User: What is the target?

Expert: It is a bacterial Fe-S metabolism associated domain-containing protein, or possibly one domain of it. The site is mostly helical, mixing charged side chains with aromatic and aliphatic ones.

User: Here is the target sequence: MSKIEKWRDEFSFLEGNDRLMYIIDLAKNKTSLPVELRTEDRLVKGCMSQIWIDVGLVEDIVRVYYDSDAMITKGITSVICDCFSDISLSEALAITRDDLNQLGIKELLTAQRRNGLSSLIGNIQTRLQRL

The starting binder is this nanobody: QVQLQESGGGLVQPGGSLRLSCAASGSFFSILATGWYRQDPGKGRELVALIFSSGRTKYAGSVKGRFTISRDNAKNTVYLEMSSLKPEDTAVYYCNADAYSARDEIFYFWGQGTQVTVSS

The two are predicted to dock like this:
Amino acid sequence: MSKIEKWRDEFSFLEGNDRLMYIIDLAKNKTSLPVELRTEDRLVKGCMSQIWIDVGLVEDIVRVYYDSDAMITKGITSVICDCFSDISLSEALAITRDDLNQLGIKELLTAQRRNGLSSLIGNIQTRLQRL
Amino acid sequence: QVQLQESGGGLVQPGGSLRLSCAASGSFFSILATGWYRQDPGKGRELVALIFSSGRTKYAGSVKGRFTISRDNAKNTVYLEMSSLKPEDTAVYYCNADAYSARDEIFYFWGQGTQVTVSS
């Protein structure tokens, strides 16, 4: 079962506020990224909250590093980053916005947060292309 | 490394009861959610029950009122109490846990599965 399928199954199993509650739980349980790694070059542009992203490869497997200063944003970022994580670069590059739309997260967000979500996904995809 | 071990499956008559256990061992920082999935041969896995770190629970409509998911944190074990079992509940049952690692990575851990057969 892929990570996208796993998240889709969990979020489709949850309805309405239960999705937001789990997103908050993800954020509450995340360890903060060390402050020295929260650099300007990792900051996602076009987001109301601060989001730091970096990607790398370990033995051809994608690793995504992230944090955020806002609780809901941090949780959403965790889910999106996980979808790209621990898979090959070619698999990660094949992930589309339509694949991520199946998660049902977009519908939980205000219009401004939807723009931020789009910026986050684009930032990850651009970084993957540079690897 | 985390390992999940399911137990408690077996053959039971319709209307019977079983208790499944999912014991977690190894190193992890926090379990975010634990779920029970079931799978018939040739089909995808179906999520039937989920328990969050907060203690909140959710159930599939097909098992609501008959199944109860619970957690014993001291034993790192999640249970699925199944009652009023029906032939349609026949499946391999898998537990799955979402957890953060020490490096703040989300991991998914699957057990090997335990067979539940409801038949006269």
């Amino acid at each position: 079962m892929s990570k996208i399928e796993k998240w889709r199954d969990e979020f489709s199993f949850l309805e309405g506020n239960d999705r937001l509650m789990y997103i908050i739980d993800l954020a509450k349980n995340k360890t903060s990224l060390p402050v020295e790694l929260r650099t300007e070059d990792r900051l996602v542009k076009g987001c109301m909250s601060q989001i730091w992203i970096d990607v790398g490869l370990v033995e051809d497997i994608v690793r995504v590093y992230y944090d955020s200063d806002a609780m809901i944003t941090k949780g959403i970022t965790s889910v999106i980053c996980d979808c790209f994580s621990d898979i090959s670069l070619s698999e990660a590059l094949a992930i589309t916005r339509d694949d991520l739309n199946q998660l049902g997260i977009k519908e939980l967000l205000t219009a401004q947060r939807r723009n931020g979500l789009s910026s986050l996904i684009g930032n990850i995809q651009t970084r993957l292309q540079r690897l | 490394q985390v390992q999940l071990q399911e137990s408690g499956g077996g053959l039971v008559q319709p209307g019977g009861s079983l208790r499944l256990s999912c014991a977690a061992s190894g190193s992890f920082f926090s379990i975010l959610a634990t779920g029970w999935y079931r799978q018939d041969p040739g089909k995808g896995r179906e999520l039937v029950a989920l328990i969050f770190s907060s203690g909140r629970t959710k159930y599939a409509g097909s098992v609501k009122g008959r199944f109860t998911i619970s957690r014993d944190n001291a034993k790192n074990t999640v249970y699925l109490e199944m009652s009023s079992l029906k032939p349609e509940d026949t499946a391999v049952y898998y537990c799955n846990a979402d957890a953060y690692s020490a490096r703040d990575e989300i991991f998914y851990f699957w057990g090997q599965g335990t067979q539940v057969t409801v038949s006269s």

How do they meet?

Expert: The structures and binding effects are all predictions and may be mistaken. Numbering is sequential along each chain, with no antibody scheme. The binder's CDR1 lies near target L26 and N29, CDR2 covers F13, L14, D18 and Y22, and CDR3 reaches K6, W7, K30 and D82.

User: The first trial makes Y100->M, R103->S, E105->L and F107->K in the binder's CDR3. Y100 touches target L26, N29 and K30, and E105 pairs with target R63 but sits near D86. The other two make no steady contact. What happens?

Expert: The variant is predicted to bind better, and all four mutations carry forward. M100 rests on target N29, L105 touches D86, K107 forms a salt bridge with D86, and S103 stays free. Replacing an acid near D86 with a nearby positive partner plausibly helps, though no mutation is tested alone.

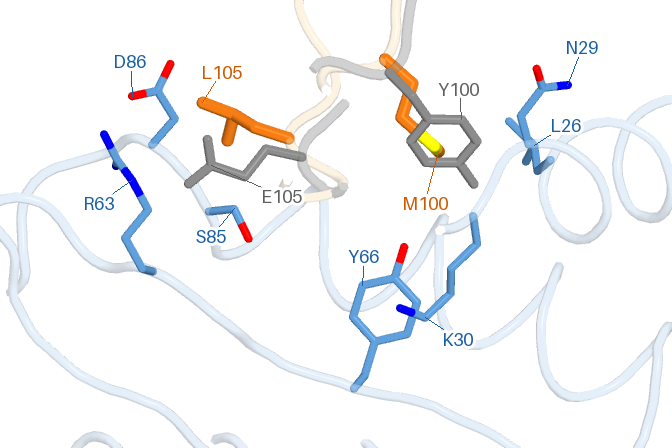
Y100->M and E105->L near target N29, R63 and D86, with old side chains gray, new ones orange and target residues blue. The close-ups each come from a single predicted structure, whose polar contacts are dashed; the description keeps to bonds found in a majority of the models.

User: Next come L32->I, A33->T, L105->E and Y108->E. L32 touches target L26 and N29, A33 touches Y22, and L105 touches D86. Y108 lies against target K3 and K6 and hydrogen-bonds to W7 and D82.

Expert: These are expected to reduce affinity sharply and are dropped. No reliable pose emerges, so new contacts are unknown. Losing the tyrosine and adding acids near target D82 and D86 could both hurt.

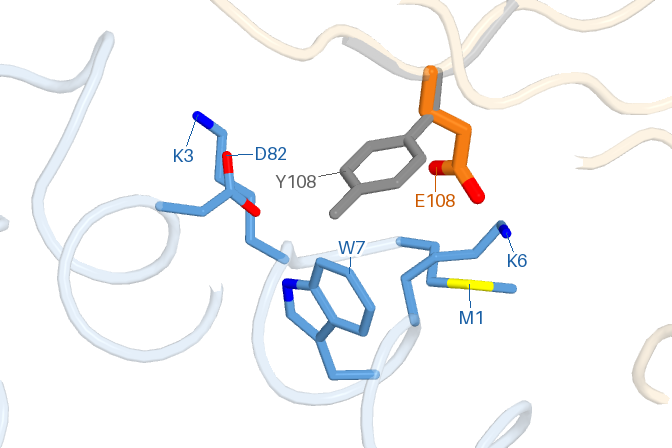
Y108->E overlaid on the earlier design's pose, near target K3, K6, W7 and D82.

User: What about S54->F and R56->L in CDR2? S54 grazes target D25, while R56 touches M21 and forms a salt bridge with D18.

Expert: This pair is predicted to bind better and joins the best design so far. F54 spreads over target M21, Y22 and D25, and L56 rests against D18. The ring's added nonpolar contact may outweigh the lost salt bridge.

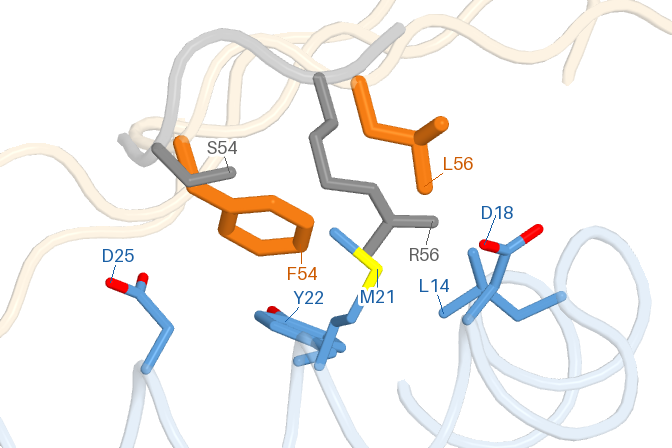
S54->F and R56->L beside target D18, M21, Y22 and D25.

User: And S30->N with F54->E? S30 only brushes target N29, and F54 covers M21, Y22 and D25.

Expert: The variant is predicted to bind worse, so neither stays. N30 remains marginal, while E54 gives up the ring's packing and puts a negative charge near target D25, the likelier cause.

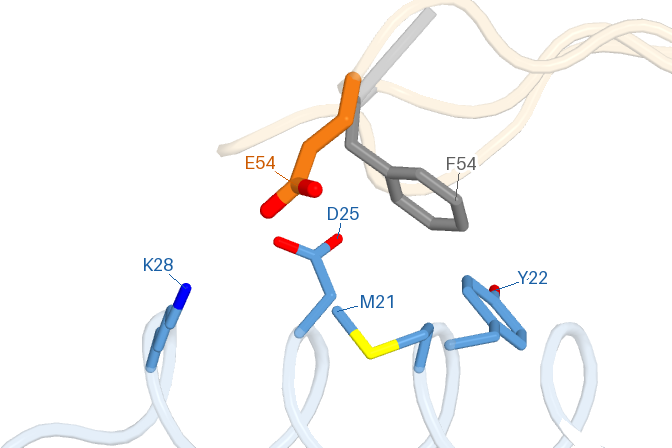
F54->E near target M21, Y22 and D25.

User: The next trial combines D98->L and I106->A. D98 sits near target E10, pairs with K6 and hydrogen-bonds to Y22. I106 contacts target W7 and D82.

Expert: Expected affinity falls steeply, and both are discarded. The pose is too uncertain to read. Leucine cannot form the salt bridge and alanine offers little surface to target W7, so either could be responsible.

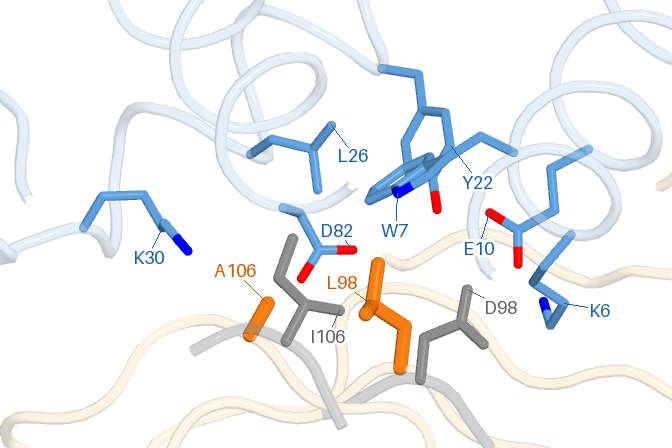
D98->L and I106->A among target K6, W7, E10, Y22 and D82.

User: How about F54->V and D104->N? F54 lies on target M21, Y22 and D25. D104 forms a salt bridge with target K30 and a hydrogen bond to the T31 backbone.

Expert: This design is predicted to bind much worse and is set aside. V54 scarcely reaches target D25. N104 keeps the hydrogen bond but loses the salt bridge. Reduced packing and lost charge pairing probably both matter.

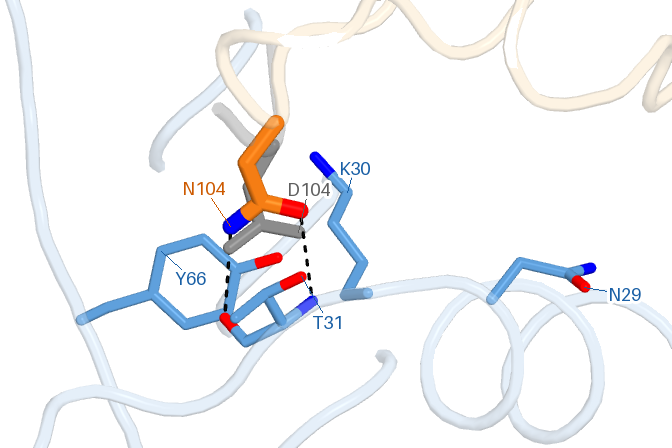
D104->N beside target K30 and T31.

User: Now take S30->H, F52->V, S53->K and D104->H. S30 grazes target N29, F52 contacts L14 and Y22, S53 hydrogen-bonds to D25, and D104 holds K30 and T31.

Expert: Together they are expected to reduce affinity, and none is kept. H30 stays peripheral, and V52 still touches target L14 and Y22. K53 hardly meets D25, despite its opposite charge, and H104 simply rests on target K30 and S32. The lost polar bonds may explain the decline.

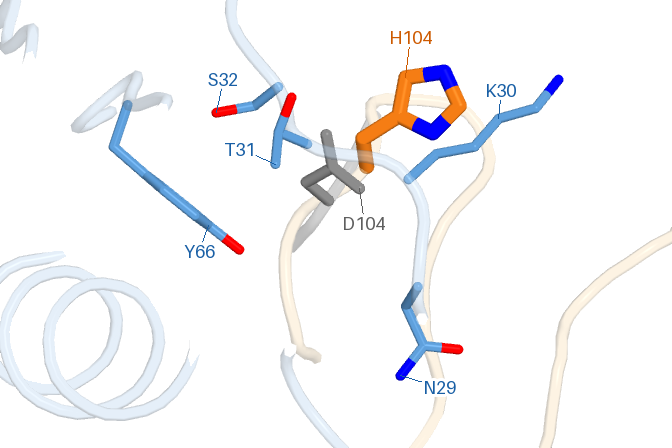
D104->H near target K30, T31 and S32.

User: What do L32->I and A102->S do? L32 contacts target L26 and N29, and the A102 backbone hydrogen-bonds to target T31.

Expert: Predicted binding is about the same, so the best design so far stands. I32 touches target Y22 and L26, and S102 only skims T31. One aliphatic side chain seems able to replace another at position 32.

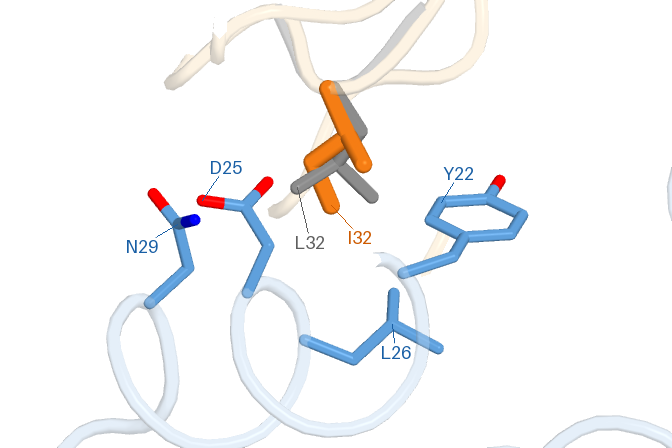
L32->I beside target Y22, L26 and N29.

User: Then there are F54->R and N96->Q. F54 covers target M21, Y22 and D25, and N96 hydrogen-bonds to target K6.

Expert: A large loss of affinity is expected, and the pair is dropped. Q96 keeps the bond to target K6. R54 gains a salt bridge with D25 but leaves M21 and Y22, and binder S53 loses its bond to D25. That patch apparently values a broad ring over a matching charge.

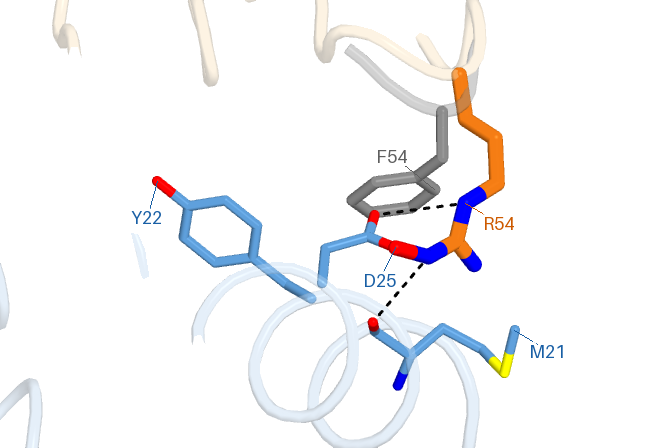
F54->R beside target M21, Y22 and D25.

User: What about A33->S with Y108->E? A33 now barely reaches target Y22, while Y108 contacts K3, K6, W7 and D82.

Expert: The variant is predicted to bind far worse, lacks a dependable pose and is not kept. Position 108 is the stronger suspect, since the tyrosine does much more at the interface than A33.

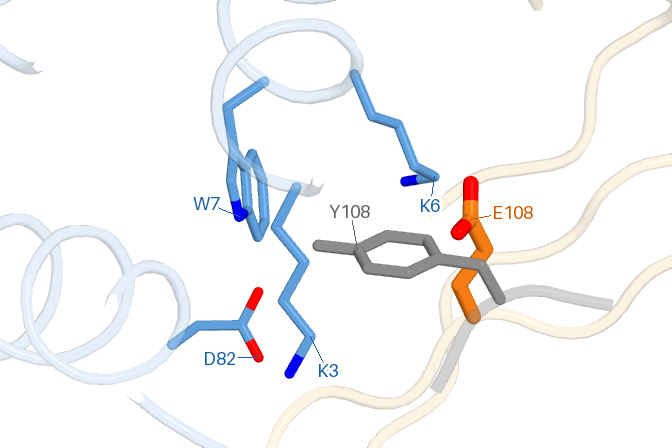
Y108->E among target K3, K6, W7 and D82.

User: Another trial pairs F52->Y with Y108->R. F52 sits against target L14 and Y22, and Y108 against K3 and K6, with bonds to W7 and D82.

Expert: These are expected to reduce affinity greatly, and neither carries forward. With no trustworthy pose, reasons are tentative. Arginine could be repelled by the target's lysines, or the added hydroxyl at 52 could fit poorly.

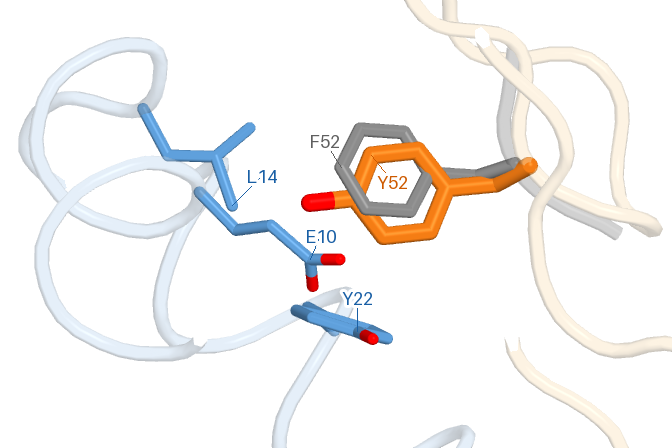
F52->Y overlaid on the earlier design's pose, near target E10, L14 and Y22.

User: How do N96->Y and I106->F fare? N96 hydrogen-bonds to target K6, and I106 touches W7 and D82.

Expert: They are expected to enhance affinity, giving a new best design so far. Y96 lies along target K6 and hydrogen-bonds to E10. F106 contacts target W7, L26, S78 and D82, and its backbone bonds to K3. The larger rings seem to fill the interface more fully, though their shares are unknown and binder Y108 loses its bond to target W7.

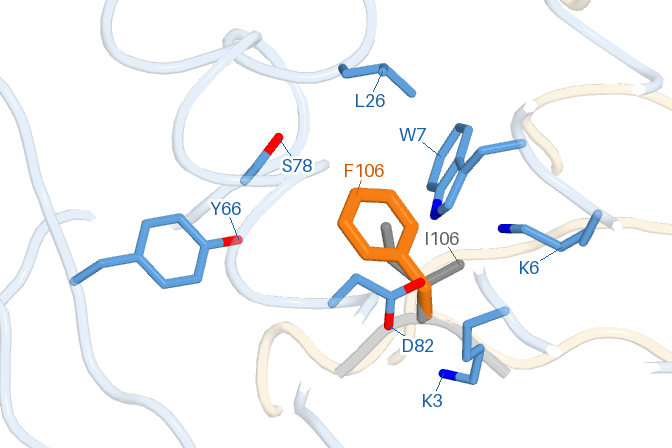
I106->F among target K3, W7, L26, S78 and D82.

User: Next are F52->Q, L56->F, M100->L and F106->Y. F52 touches target L14 and Y22, L56 touches D18, M100 touches N29 and K30, and F106 nestles by W7 and L26.

Expert: This set is predicted to bind much worse and is discarded. No clear pose results. Extra polarity at 52 or 106 may suit their nonpolar neighbours poorly, but four mutations leave the cause open.

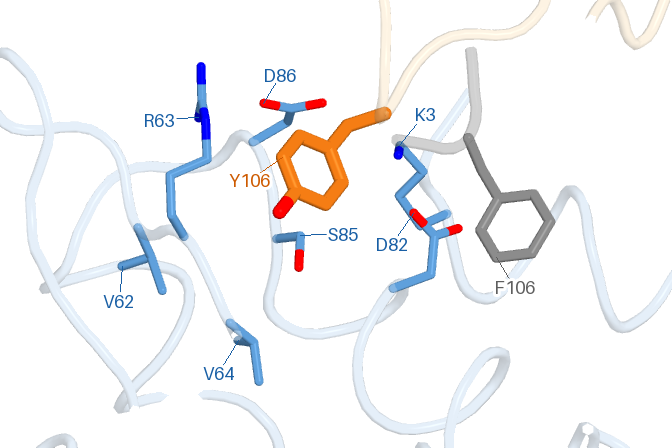
F106->Y overlaid on the earlier design's pose, near target K3, R63 and D82.

User: And L32->K, L50->I, D104->P and Y108->F? L32 contacts target L26 and N29, L50 contacts E10 and F13, and D104 holds K30 and T31. Y108 now lies on target M1, K3 and K6, bonding to the M1 backbone.

Expert: The design is predicted to bind worse, so these are left behind. K32 gains a salt bridge with target D25, and I50 keeps the same partners. P104 makes no steady contact, F108 retains only target M1 and K6, and binder K107 loses target D86. The CDR3 losses probably outweigh the new bridge.

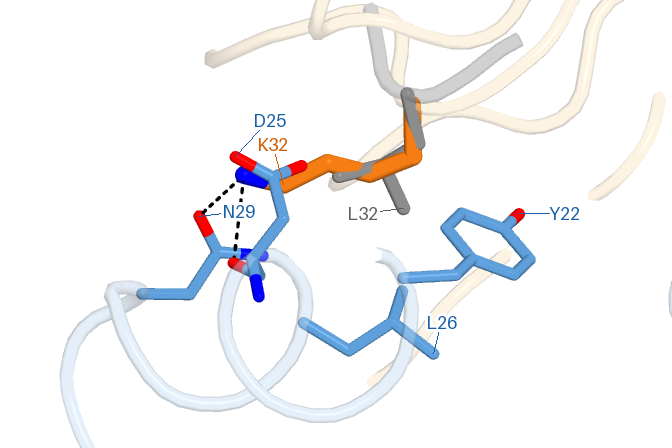
L32->K near target Y22, D25, L26 and N29.

User: Consider L50->H, F52->H, L56->I and Y96->R. L50 touches target E10 and F13, F52 touches L14 and Y22, L56 touches D18, and Y96 engages K6 and E10.

Expert: Expected affinity drops sharply, no convincing pose is found, and none is retained. Histidines may be too polar for the target's F13 and L14 patch, and R96 would put a positive charge near target K6.

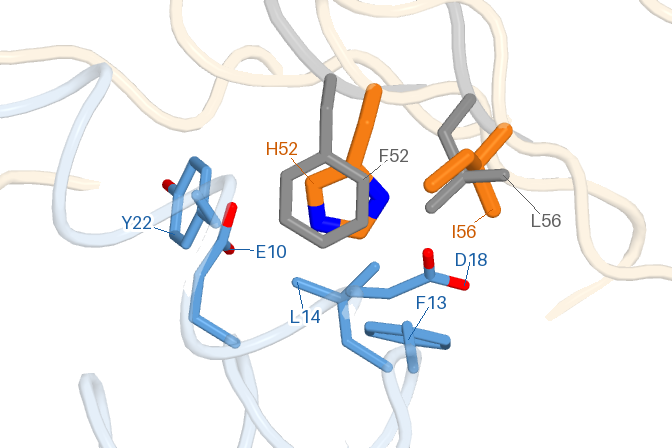
F52->H and L56->I near target F13, L14, D18 and Y22.

User: What follows from D98->L, M100->L, A102->T and Y108->E? D98 pairs with target K6 beside E10, M100 touches N29 and K30, A102 grazes T31, and Y108 covers M1, K3 and K6.

Expert: The variant is predicted to bind far worse and is dropped, with its pose unresolved. Removing two partners of target K6 at once is a plausible cause.

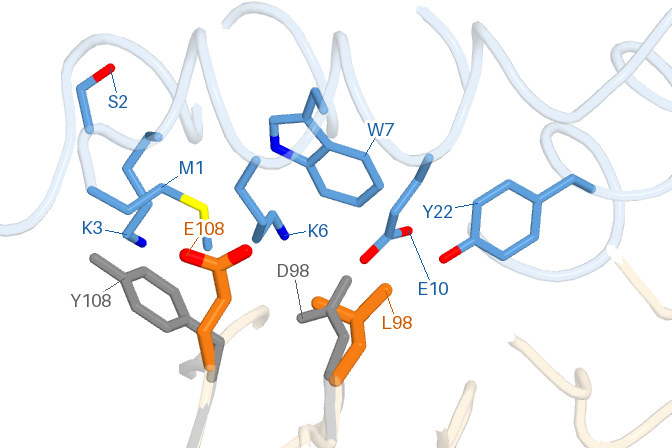
D98->L and Y108->E overlaid on the earlier design's pose, near target M1, K3, K6 and E10.

User: What about L32->I with D98->L? L32 contacts target L26 and N29, and D98 forms its salt bridge with K6, close to E10.

Expert: The pair is expected to reduce affinity greatly and is not adopted. I32 keeps its neighbours and adds target Y22, while L98 leaves K6 for W7. Binder F106 and Y108 lose their bonds to target K3 and M1. Since L32->I appears tolerated in an earlier trial, losing the aspartate is the likely cause, despite its nearness to E10.

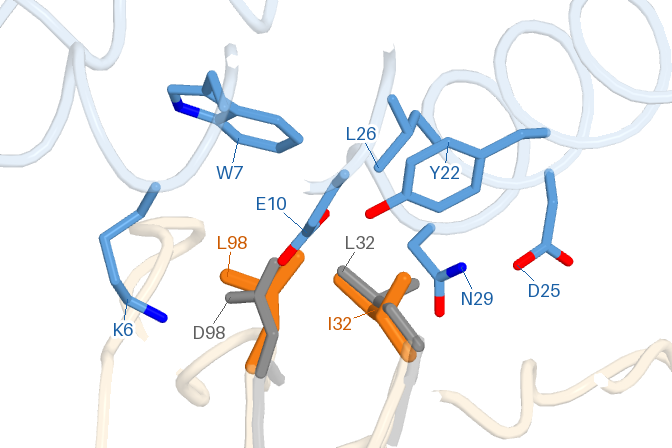
L32->I and D98->L among target K6, W7, E10, Y22, L26 and N29.

User: Which design comes out best overall?

Expert: The one carrying S54->F, R56->L, N96->Y, Y100->M, R103->S, E105->L, I106->F and F107->K. It is predicted to bind far better than the start, with a confidently modelled interface.

Its sequence is: QVQLQESGGGLVQPGGSLRLSCAASGSFFSILATGWYRQDPGKGRELVALIFSFGLTKYAGSVKGRFTISRDNAKNTVYLEMSSLKPEDTAVYYCYADAMSASDLFKYFWGQGTQVTVSS

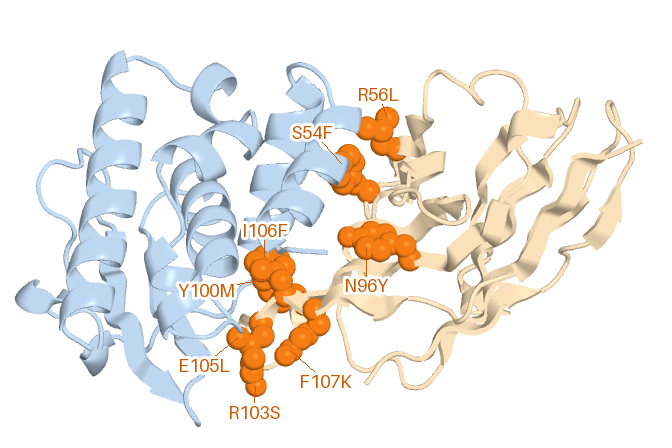
The whole final complex, with the target pale blue, the binder pale orange and side chains that differ from the start as orange spheres.

User: What does this target want from a binder?

Expert: The predictions favor broad aromatic contacts supported by well-placed charges, although combined mutations make individual credit uncertain. In CDR2, they favor phenylalanine at 54 over target M21 and Y22, nonpolar side chains at 50 and 52 against F13 and L14, and serine at 53 bonding to D25.

In CDR3, they favor tyrosines at 96 and 108 along target K6, and phenylalanine at 106 against W7 and L26. The preferred charges are aspartate at 98 for target K6, aspartate at 104 for K30, and lysine at 107 for D86. Binder position 32 appears to accept leucine or isoleucine.

The changes to avoid are shrinking or charging position 54, charging 108, and removing either aspartate. A new salt bridge to target D25 does not appear to repay lost contacts.